Interviewer: The target is a PAS domain-containing protein from Rhodopseudomonas: MFANPSSVEVVRHVPHRWLISQWARGGRIPDPAMVPFAFEPASLDMSRSIVTRVVGLAEPRRYQILHYGSLLSAATGLEPRGLHLDEFLSPAARDHMLAQYELCRRSRKPVYSISSVSDAHDVPVDYEKLLLPFTNAGGEVHCIFTTSLLISTEGRFERDGIFANGDFPAPRSAVVYTINVARQNLVPSSVAV

The starting nanobody, numbered sequentially along its chain: DVQLQESGGGSVQAGGSLTLSCTASGLTSRPDVMGWYRQAPGKERELIATIARSGGTLYKDSVQGRFIITRDNTGDNTKSTVTLQMNRLKPEDTAVYYCNTNIFGTGEQTWGQGTRVTVSS

Backbone model:
Amino acid sequence: MFANPSSVEVVRHVPHRWLISQWARGGRIPDPAMVPFAFEPASLDMSRSIVTRVVGLAEPRRYQILHYGSLLSAATGLEPRGLHLDEFLSPAARDHMLAQYELCRRSRKPVYSISSVSDAHDVPVDYEKLLLPFTNAGGEVHCIFTTSLLISTEGRFERDGIFANGDFPAPRSAVVYTINVARQNLVPSSVAV
Amino acid sequence: DVQLQESGGGSVQAGGSLTLSCTASGLTSRPDVMGWYRQAPGKERELIATIARSGGTLYKDSVQGRFIITRDNTGDNTKSTVTLQMNRLKPEDTAVYYCNTNIFGTGEQTWGQGTRVTVSS
């Protein structure tokens, strides 16, 4: 996966910048079910979000879906909770998605991307995606929070069947960034974890 | 219908202790996370402590070491109980305390009606 190191300023959607800032303050999460509690409730839209658990020790890792947002289910027609990411995506879309997850896990940094795809009706759709890695007590990334926003439909994610068979097509183009965030510049009052 | 019943609020002098309890009933399964929030007059509601079904806990920094959240993982799946033991209370802990449950798969939350805690100097 080829990625550009960058600052938070490349993130177009301001609420995603707020999520990055809050992630930087939270540090560790002892249980993946607690990921939503790392964020201010008003900042978080779980309907557009995915939470995965990192599974196994083999390279590349597998990512089991613990949460799949209701807007994503509406758009894809799928309820993939309990499945791994590699179990329901087409090979090309899977490889692109897993490369971002692997980059996020290995770098321990937020990963931000802007992608262009065709929908089920050959309409160009741009979307942004933010991946936030969470560590356990041992400092290992054990879950990844992902949130997405459709850009070319002006942020509307409610169109049922935009992505036929619940499969995101492989992107025609994508720009991928790792986001440099200095945690000491965002030092929280000692967060209880 | 899931219903939350908080208890244990009241008045106490600074340095004192209180124990809050919350029972969630009407559940089809145990909540993934239960927690306590508080809201002081004129302030926004803030998360102070959470506990996952697995036992993992998160605390707001200002209560770390003074407050202890625990969860009953025994008994009937249709009810869940969470307790907040509040020690070395300070006047700034004065607030209405709210219990919350979260079902991770759906993201649905349920809130209690709140219980008032007053800490006098």
């Amino acid at each position: 996966m080829f990625a550009n190191p960058s600052s938070v300023e490349v993130v177009r959607h301001v609420p995603h910048r707020w999520l990055i800032s809050q992630w930087a303050r939270g540090g560790r999460i002892p249980d993946p079910a607690m990921v939503p509690f790392a964020f201010e409730p008003a900042s978080l839209d779980m309907s557009r979000s995915i939470v995965t658990r990192v599974v196994g020790l083999a390279e590349p890792r597998r990512y089991q879906i613990l949460h799949y947002g209701s807007l994503l289910s509406a758009a894809t027609g799928l309820e993939p909770r309990g499945l791994h990411l590699d179990e329901f995506l087409s090979p090309a879309a899977r490889d692109h998605m897993l490369a971002q997850y692997e980059l996020c896990r290995r770098s321990r940094k937020p990963v931000y991307s802007i992608s262009s795809v065709s929908d089920a009706h050959d309409v160009p759709v741009d979307y942004e995606k933010l991946l936030l890695p969470f560590t356990n007590a041992g400092g290992e990334v054990h879950c990844i929070f992902t949130t997405s926003l459709l850009i070319s439909t002006e942020g509307r994610f409610e169109r049922d069947g935009i992505f036929a068979n619940g499969d995101f097509p492989a992107p025609r183009s994508a720009v991928v960034y790792t986001i440099n965030v200095a945690r000491q510049n965002l030092v929280p009052s000692s967060v209880a974890v | 219908d899931v219903q939350l019943q908080e208890s244990g609020g009241g008045s106490v002098q600074a340095g004192g202790s209180l124990t809050l309890s919350c029972t969630a009933s009407g559940l089809t399964s145990r909540p993934d996370v239960m927690g306590w929030y508080r809201q002081a007059p004129g302030k926004e509601r803030e998360l102070i402590a959470t506990i996952a079904r697995s036992g993992g806990t998160l605390y707001k920094d200002s209560v770390q070491g003074r407050f202890i959240i625990t969860r009953d993982n025994t008994g009937d799946n249709t009810k869940s109980t969470v307790t907040l033991q509040m020690n070395r209370l300070k006047p700034e802990d004065t607030a209405v305390y709210y219990c919350n449950t979260n079902i991770f798969g759906t993201g649905e939350q349920t809130w209690g009606q709140g219980t008032r805690v007053t800490v006098s100097s």

Designer: Every structure and binding effect here is computed rather than measured.

Interviewer: Does p.Ser54Tyr reduce the binder's affinity?

Designer: Yes, it is predicted to. Ser54 in CDR2 hydrogen-bonds to the target's Asp31, whereas the tyrosine variant cannot be placed reliably. The ring may be too large to preserve that bond.

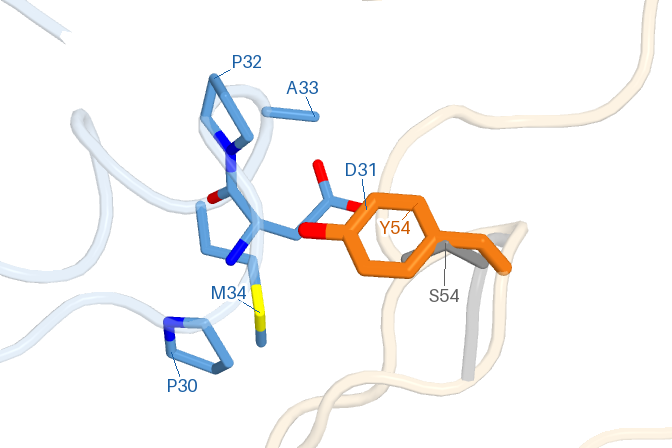
The p.Ser54Tyr variant overlaid on the parent's pose near Asp31 and Met34, with the old side chain gray, the new one orange and target residues blue. Each close-up shows one of several predicted models, with close polar atoms joined by dashes; the description keeps to bonds found in a majority of the models.

Interviewer: Does p.Ser29Asn bind more tightly than the parent?

Designer: No, predicted binding is essentially unchanged. Neither side chain at this CDR1 position keeps a contact with the target, so serine stays.

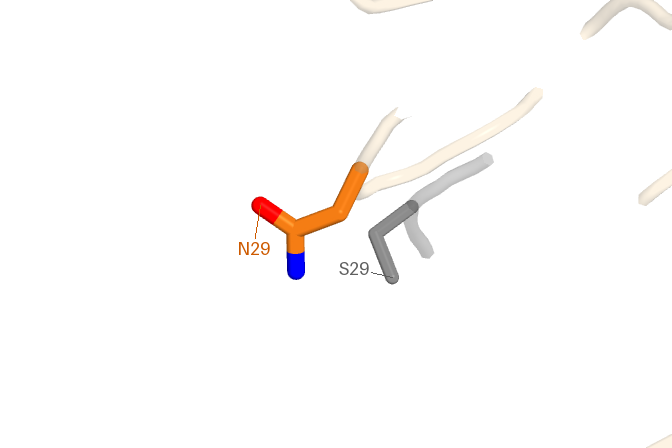
The p.Ser29Asn replacement, with no target residue near enough to draw.

Interviewer: What is p.Ala52Val/p.Tyr59Ser/p.Gly105Asn likely to do to binding?

Designer: Likely diminish it. In the parent, Ala52 rests against the target's Asp31 and Met34, Tyr59 makes no lasting contact, and Gly105 in CDR3 grazes the target's His67 and Arg81. The variant's position is uncertain. Valine might crowd CDR2, but no replacement is isolated.

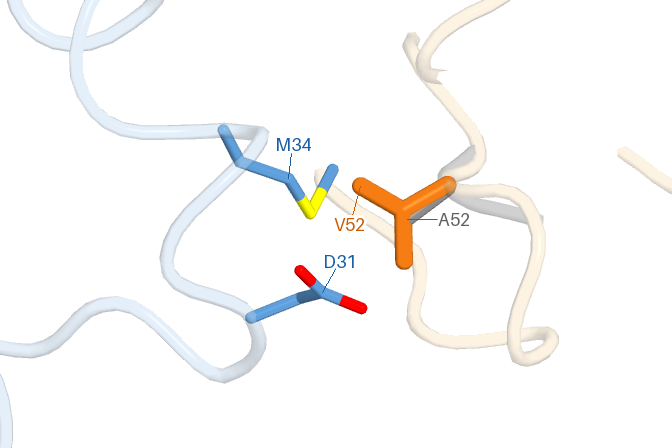
The p.Ala52Val replacement overlaid on the parent's pose beside target Asp31 and Met34.

Interviewer: Does p.Arg53Ser/p.Gly56Asp/p.Gly105Asp lower affinity?

Designer: No, it raises predicted affinity, and this becomes the parent. Position 53 has no stable contact either way. Where the glycines only brushed the target, Asp56 meets its Pro30 and Asp105 meets its Arg81. The binder's Tyr37 gains contact with target Phe37, while Leu58 loses Pro30. Aspartate plausibly suits the positive arginine, although Asp56 lies near the similarly negative Asp31. The credit belongs to the set.

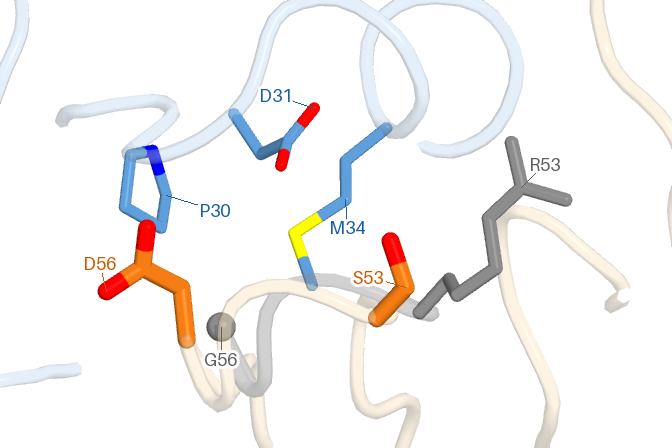
The p.Arg53Ser/p.Gly56Asp replacements with target Pro30, Asp31 and Met34.

Interviewer: Does p.Ala52Val/p.Ser54Arg/p.Leu58Tyr bind more tightly than this parent?

Designer: No, predicted binding is far weaker. The parent's Ala52 and Ser54 both engage target Asp31, and Leu58 skims Arg28, Ile29 and Met34. With all three enlarged, no dependable pose emerges, perhaps because CDR2 no longer fits.

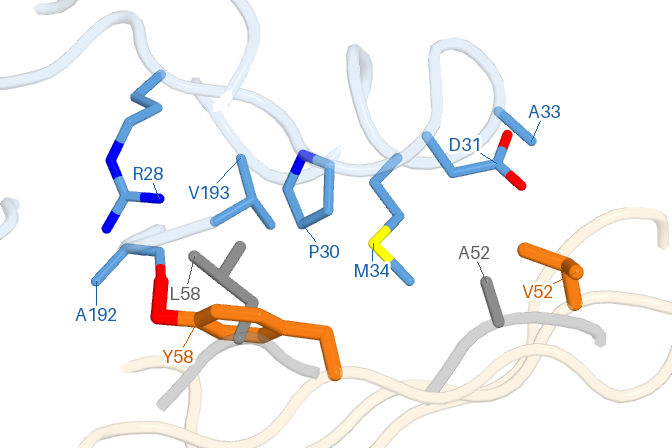
The p.Ala52Val/p.Leu58Tyr replacements near target Arg28, Pro30, Asp31 and Met34.

Interviewer: What is p.Asn102Phe likely to do?

Designer: Likely nothing, so the parent stays. Asn102 in CDR3 touches target Phe37, and phenylalanine adds Pro36. The binder's Glu44 also approaches the target's Glu40, and repulsion could offset the extra nonpolar contact.

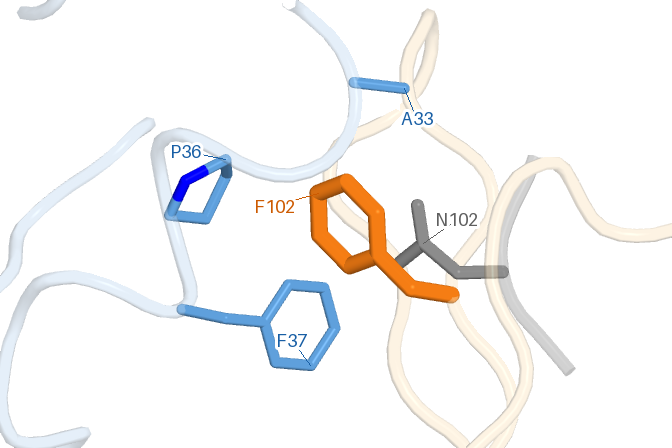
The p.Asn102Phe replacement beside target Ala33, Pro36 and Phe37.

Interviewer: Does p.Gln109Arg reduce affinity?

Designer: No, predicted affinity stays about level. Arginine reaches from CDR3 to target Phe37, which glutamine does not consistently touch, and Glu44 again nears Glu40. An added contact need not bring a gain, and glutamine remains.

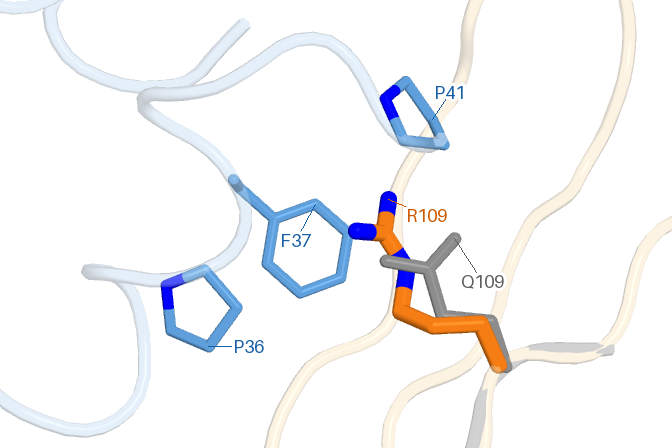
The p.Gln109Arg replacement near target Pro36, Phe37 and Pro41, with the parent overlaid on the variant's pose.

Interviewer: Is p.Arg30Tyr/p.Asp56Gly/p.Asp105Gly a tighter binder than the parent?

Designer: No, modelled binding is weaker, with no clear placement. Arg30 in CDR1 has no regular partner, but the glycines remove the side chains that meet target Pro30 and Arg81. That suggests the aspartates help, although tyrosine could also be responsible.

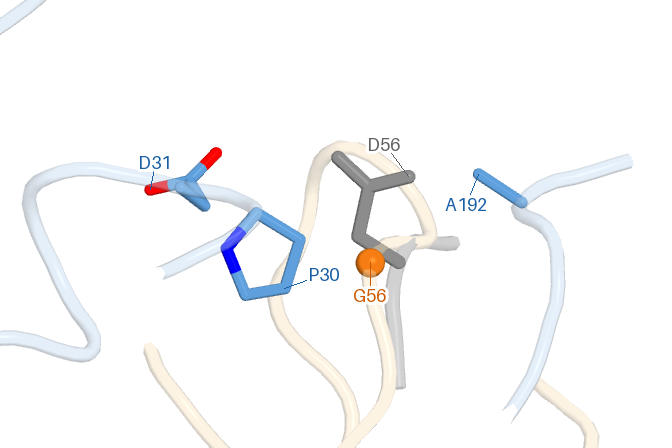
The p.Asp56Gly replacement near target Pro30 and Asp31.

Interviewer: What should we expect from p.Thr50Ile/p.Leu58Phe/p.Asp105Gly?

Designer: Probably weaker binding. In CDR2, Ile50 keeps threonine's contact with target Phe37 and adds Met34, while Phe58 only grazes Met34. Gly105 trades aspartate's contact with Arg81 for a backbone hydrogen bond. Losing the charge pairing may outweigh these gains, but the effects cannot be separated.

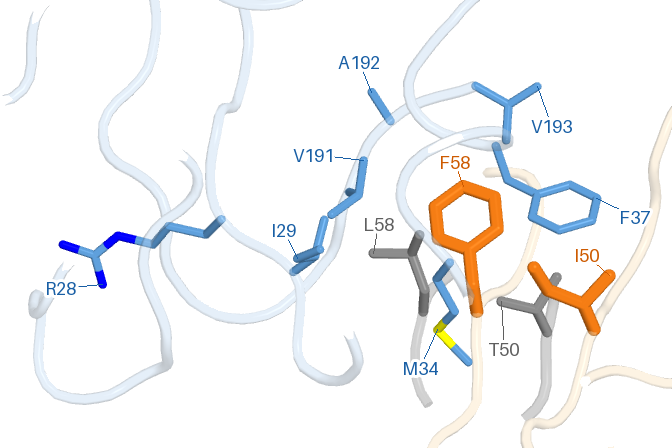
The p.Thr50Ile/p.Leu58Phe replacements with target Arg28, Ile29, Met34 and Phe37.

Interviewer: Does p.Asp56Val/p.Leu58Lys/p.Asp105Arg cost affinity?

Designer: Yes, in the prediction it does, and the pose becomes uncertain. Both aspartates go, including the one against target Pro30. In the parent's arrangement, Arg105 would face target Arg81 and Lys58 would lie near Arg28, so repulsion between positive charges is one possible cause.

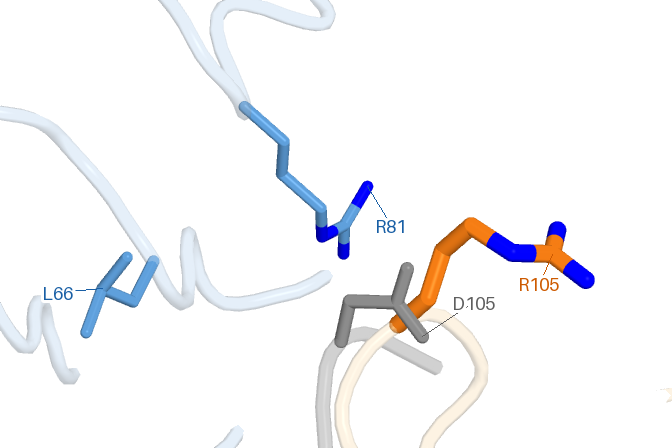
The p.Asp105Arg replacement overlaid on the parent's pose near target Leu66 and Arg81.

Interviewer: Does p.Ser54Lys/p.Phe104Tyr/p.Asp105Asn bind more tightly?

Designer: No, it is predicted to bind far more weakly, without a trustworthy pose. The parent's Phe104 in CDR3 nestles among target Ala33, Pro36, Val51, Leu66 and His67, a largely nonpolar site that may resist a hydroxyl. The variant also gives up the serine bonded to Asp31 and the charge beside Arg81, so the blame is unassigned.

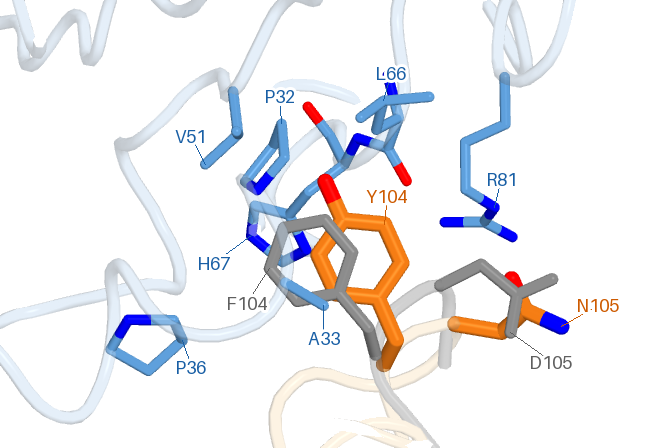
The p.Phe104Tyr/p.Asp105Asn replacements with target Pro36, Val51, Leu66, His67 and Arg81.

Interviewer: What is p.Ser54Arg likely to do alone?

Designer: Likely diminish binding sharply. Arginine might seem a natural partner for target Asp31, yet serine's hydrogen bond gives way to an unresolved pose. Taken with tyrosine and lysine, this suggests that small size matters more here than opposite charge.

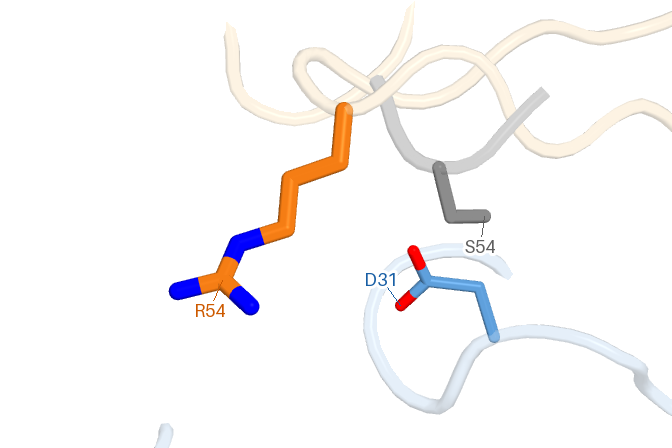
The p.Ser54Arg replacement beside target Asp31.

Interviewer: Does p.Ile51Phe reduce affinity?

Designer: Yes, predicted affinity falls steeply, and the binder has no convincing placement. Ile51 only brushes target Met34, so the contacts don't explain this. The ring might disturb the packing that supports CDR2.

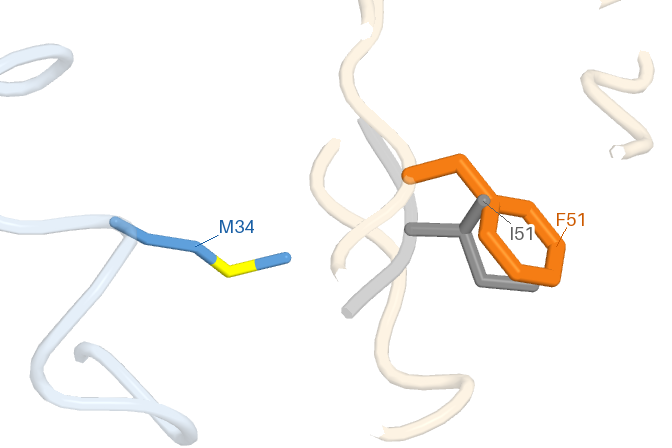
The p.Ile51Phe replacement near target Met34.

Interviewer: Does p.Asn102Glu bind more tightly than the parent?

Designer: No, computed binding is much weaker and the pose is in doubt. Asparagine lies against target Phe37, where phenylalanine is also tolerated. Glutamate would probably bury a charge on that nonpolar surface.

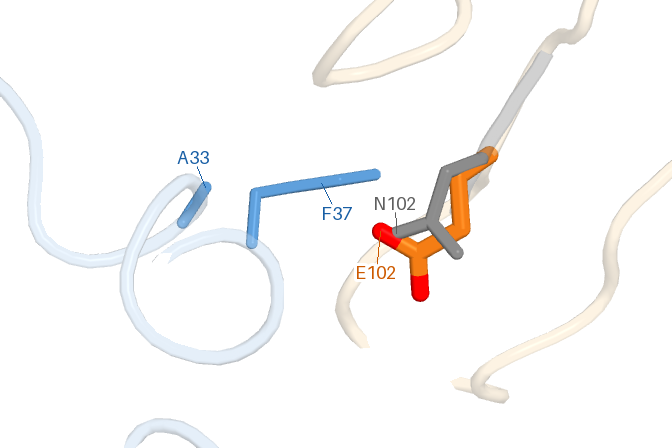
The p.Asn102Glu replacement overlaid on the parent's pose near target Ala33 and Phe37.

Interviewer: What is p.Val33Ala likely to do?

Designer: Likely enhance binding greatly, making this the new parent. Like valine, this CDR1 alanine touches the target's Ala33 and Phe37. Elsewhere, Leu58 regains target Pro30 and Asn102 hydrogen-bonds to the backbone of target Ala33. The smaller side chain may let the surfaces settle closer, even though the binder's Tyr37 loses Phe37 and its Glu44 nears Glu40.

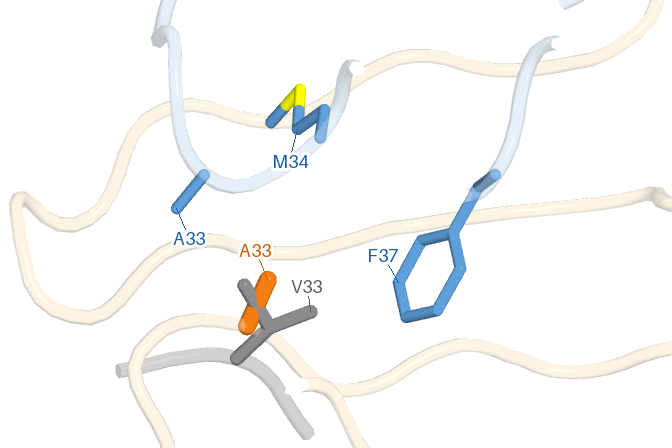
The p.Val33Ala replacement facing target Ala33, Met34 and Phe37.

Interviewer: On this parent, does p.Asn102Phe reduce affinity?

Designer: No, here it raises predicted affinity and is kept. Phenylalanine gives up asparagine's backbone hydrogen bond but holds target Pro36 and Phe37 and reaches Met46. The binder's Gln109 also meets Phe37. The same replacement is neutral with Val33, so alanine apparently lets the ring sit more favorably.

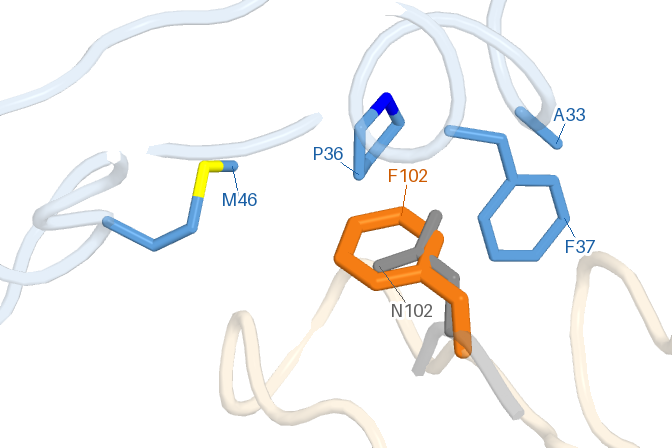
The p.Asn102Phe replacement with target Ala33, Pro36, Phe37 and Met46.

Interviewer: Does p.Ala33Glu bind more tightly than that parent?

Designer: No, predicted binding is far weaker, with no settled pose. Alanine fits against the target's Ala33 and Phe37, where even valine seems too large. Glutamate adds both length and charge.

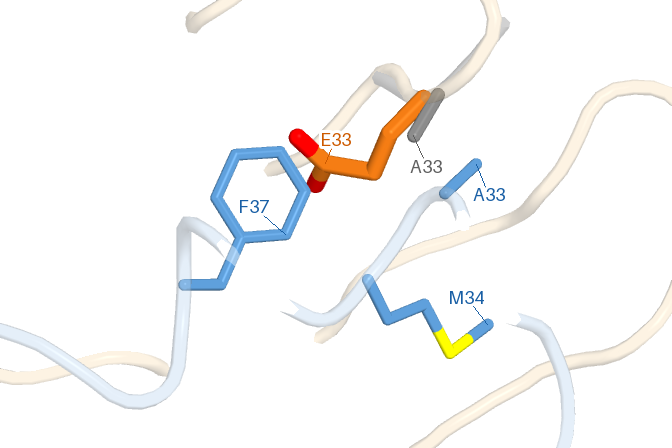
The p.Ala33Glu replacement overlaid on the parent's pose near target Ala33, Met34 and Phe37.

Interviewer: Which design comes out best?

Designer: The one carrying p.Val33Ala/p.Arg53Ser/p.Gly56Asp/p.Asn102Phe/p.Gly105Asp, which has a confidently modelled interface and far better predicted binding than the start: DVQLQESGGGSVQAGGSLTLSCTASGLTSRPDAMGWYRQAPGKERELIATIASSGDTLYKDSVQGRFIITRDNTGDNTKSTVTLQMNRLKPEDTAVYYCNTFIFDTGEQTWGQGTRVTVSS

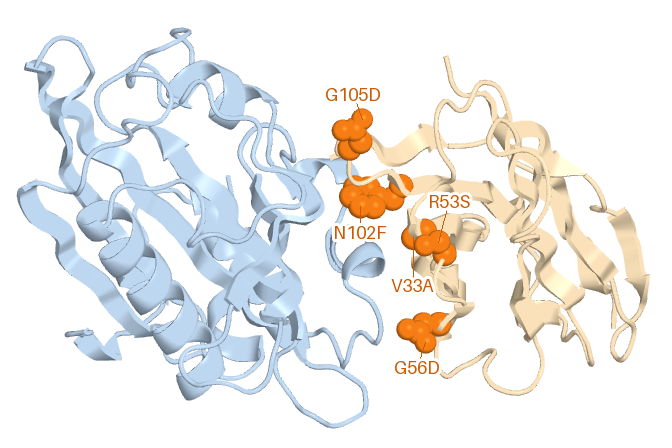
The final complex, with the target pale blue, the binder pale orange and the changed side chains as orange spheres.

Interviewer: What does this target want from a binder?

Designer: The predictions favor close, uncharged contact around its helical Ala33, Met34, Pro36 and Phe37. On the binder, that means a small alanine at 33 and, alongside it, phenylalanine at 102, with Thr50, Asn100 and Gln109 also meeting Phe37. Phe104 occupies the nonpolar site by target Val51 and Leu66 and makes a backbone hydrogen bond to His67, though it is never varied alone.

Near target Asp31, the predictions favor compact Ala52 and hydrogen-bonding Ser54, with Asp56 and Leu58 against Pro30. The aspartates at 56 and 105 are supported only as part of a group, and Asp105 has no steady contact in the final model. The replacements to avoid are long or bulky side chains at 54, phenylalanine at 51, and glutamate at 33 or 102.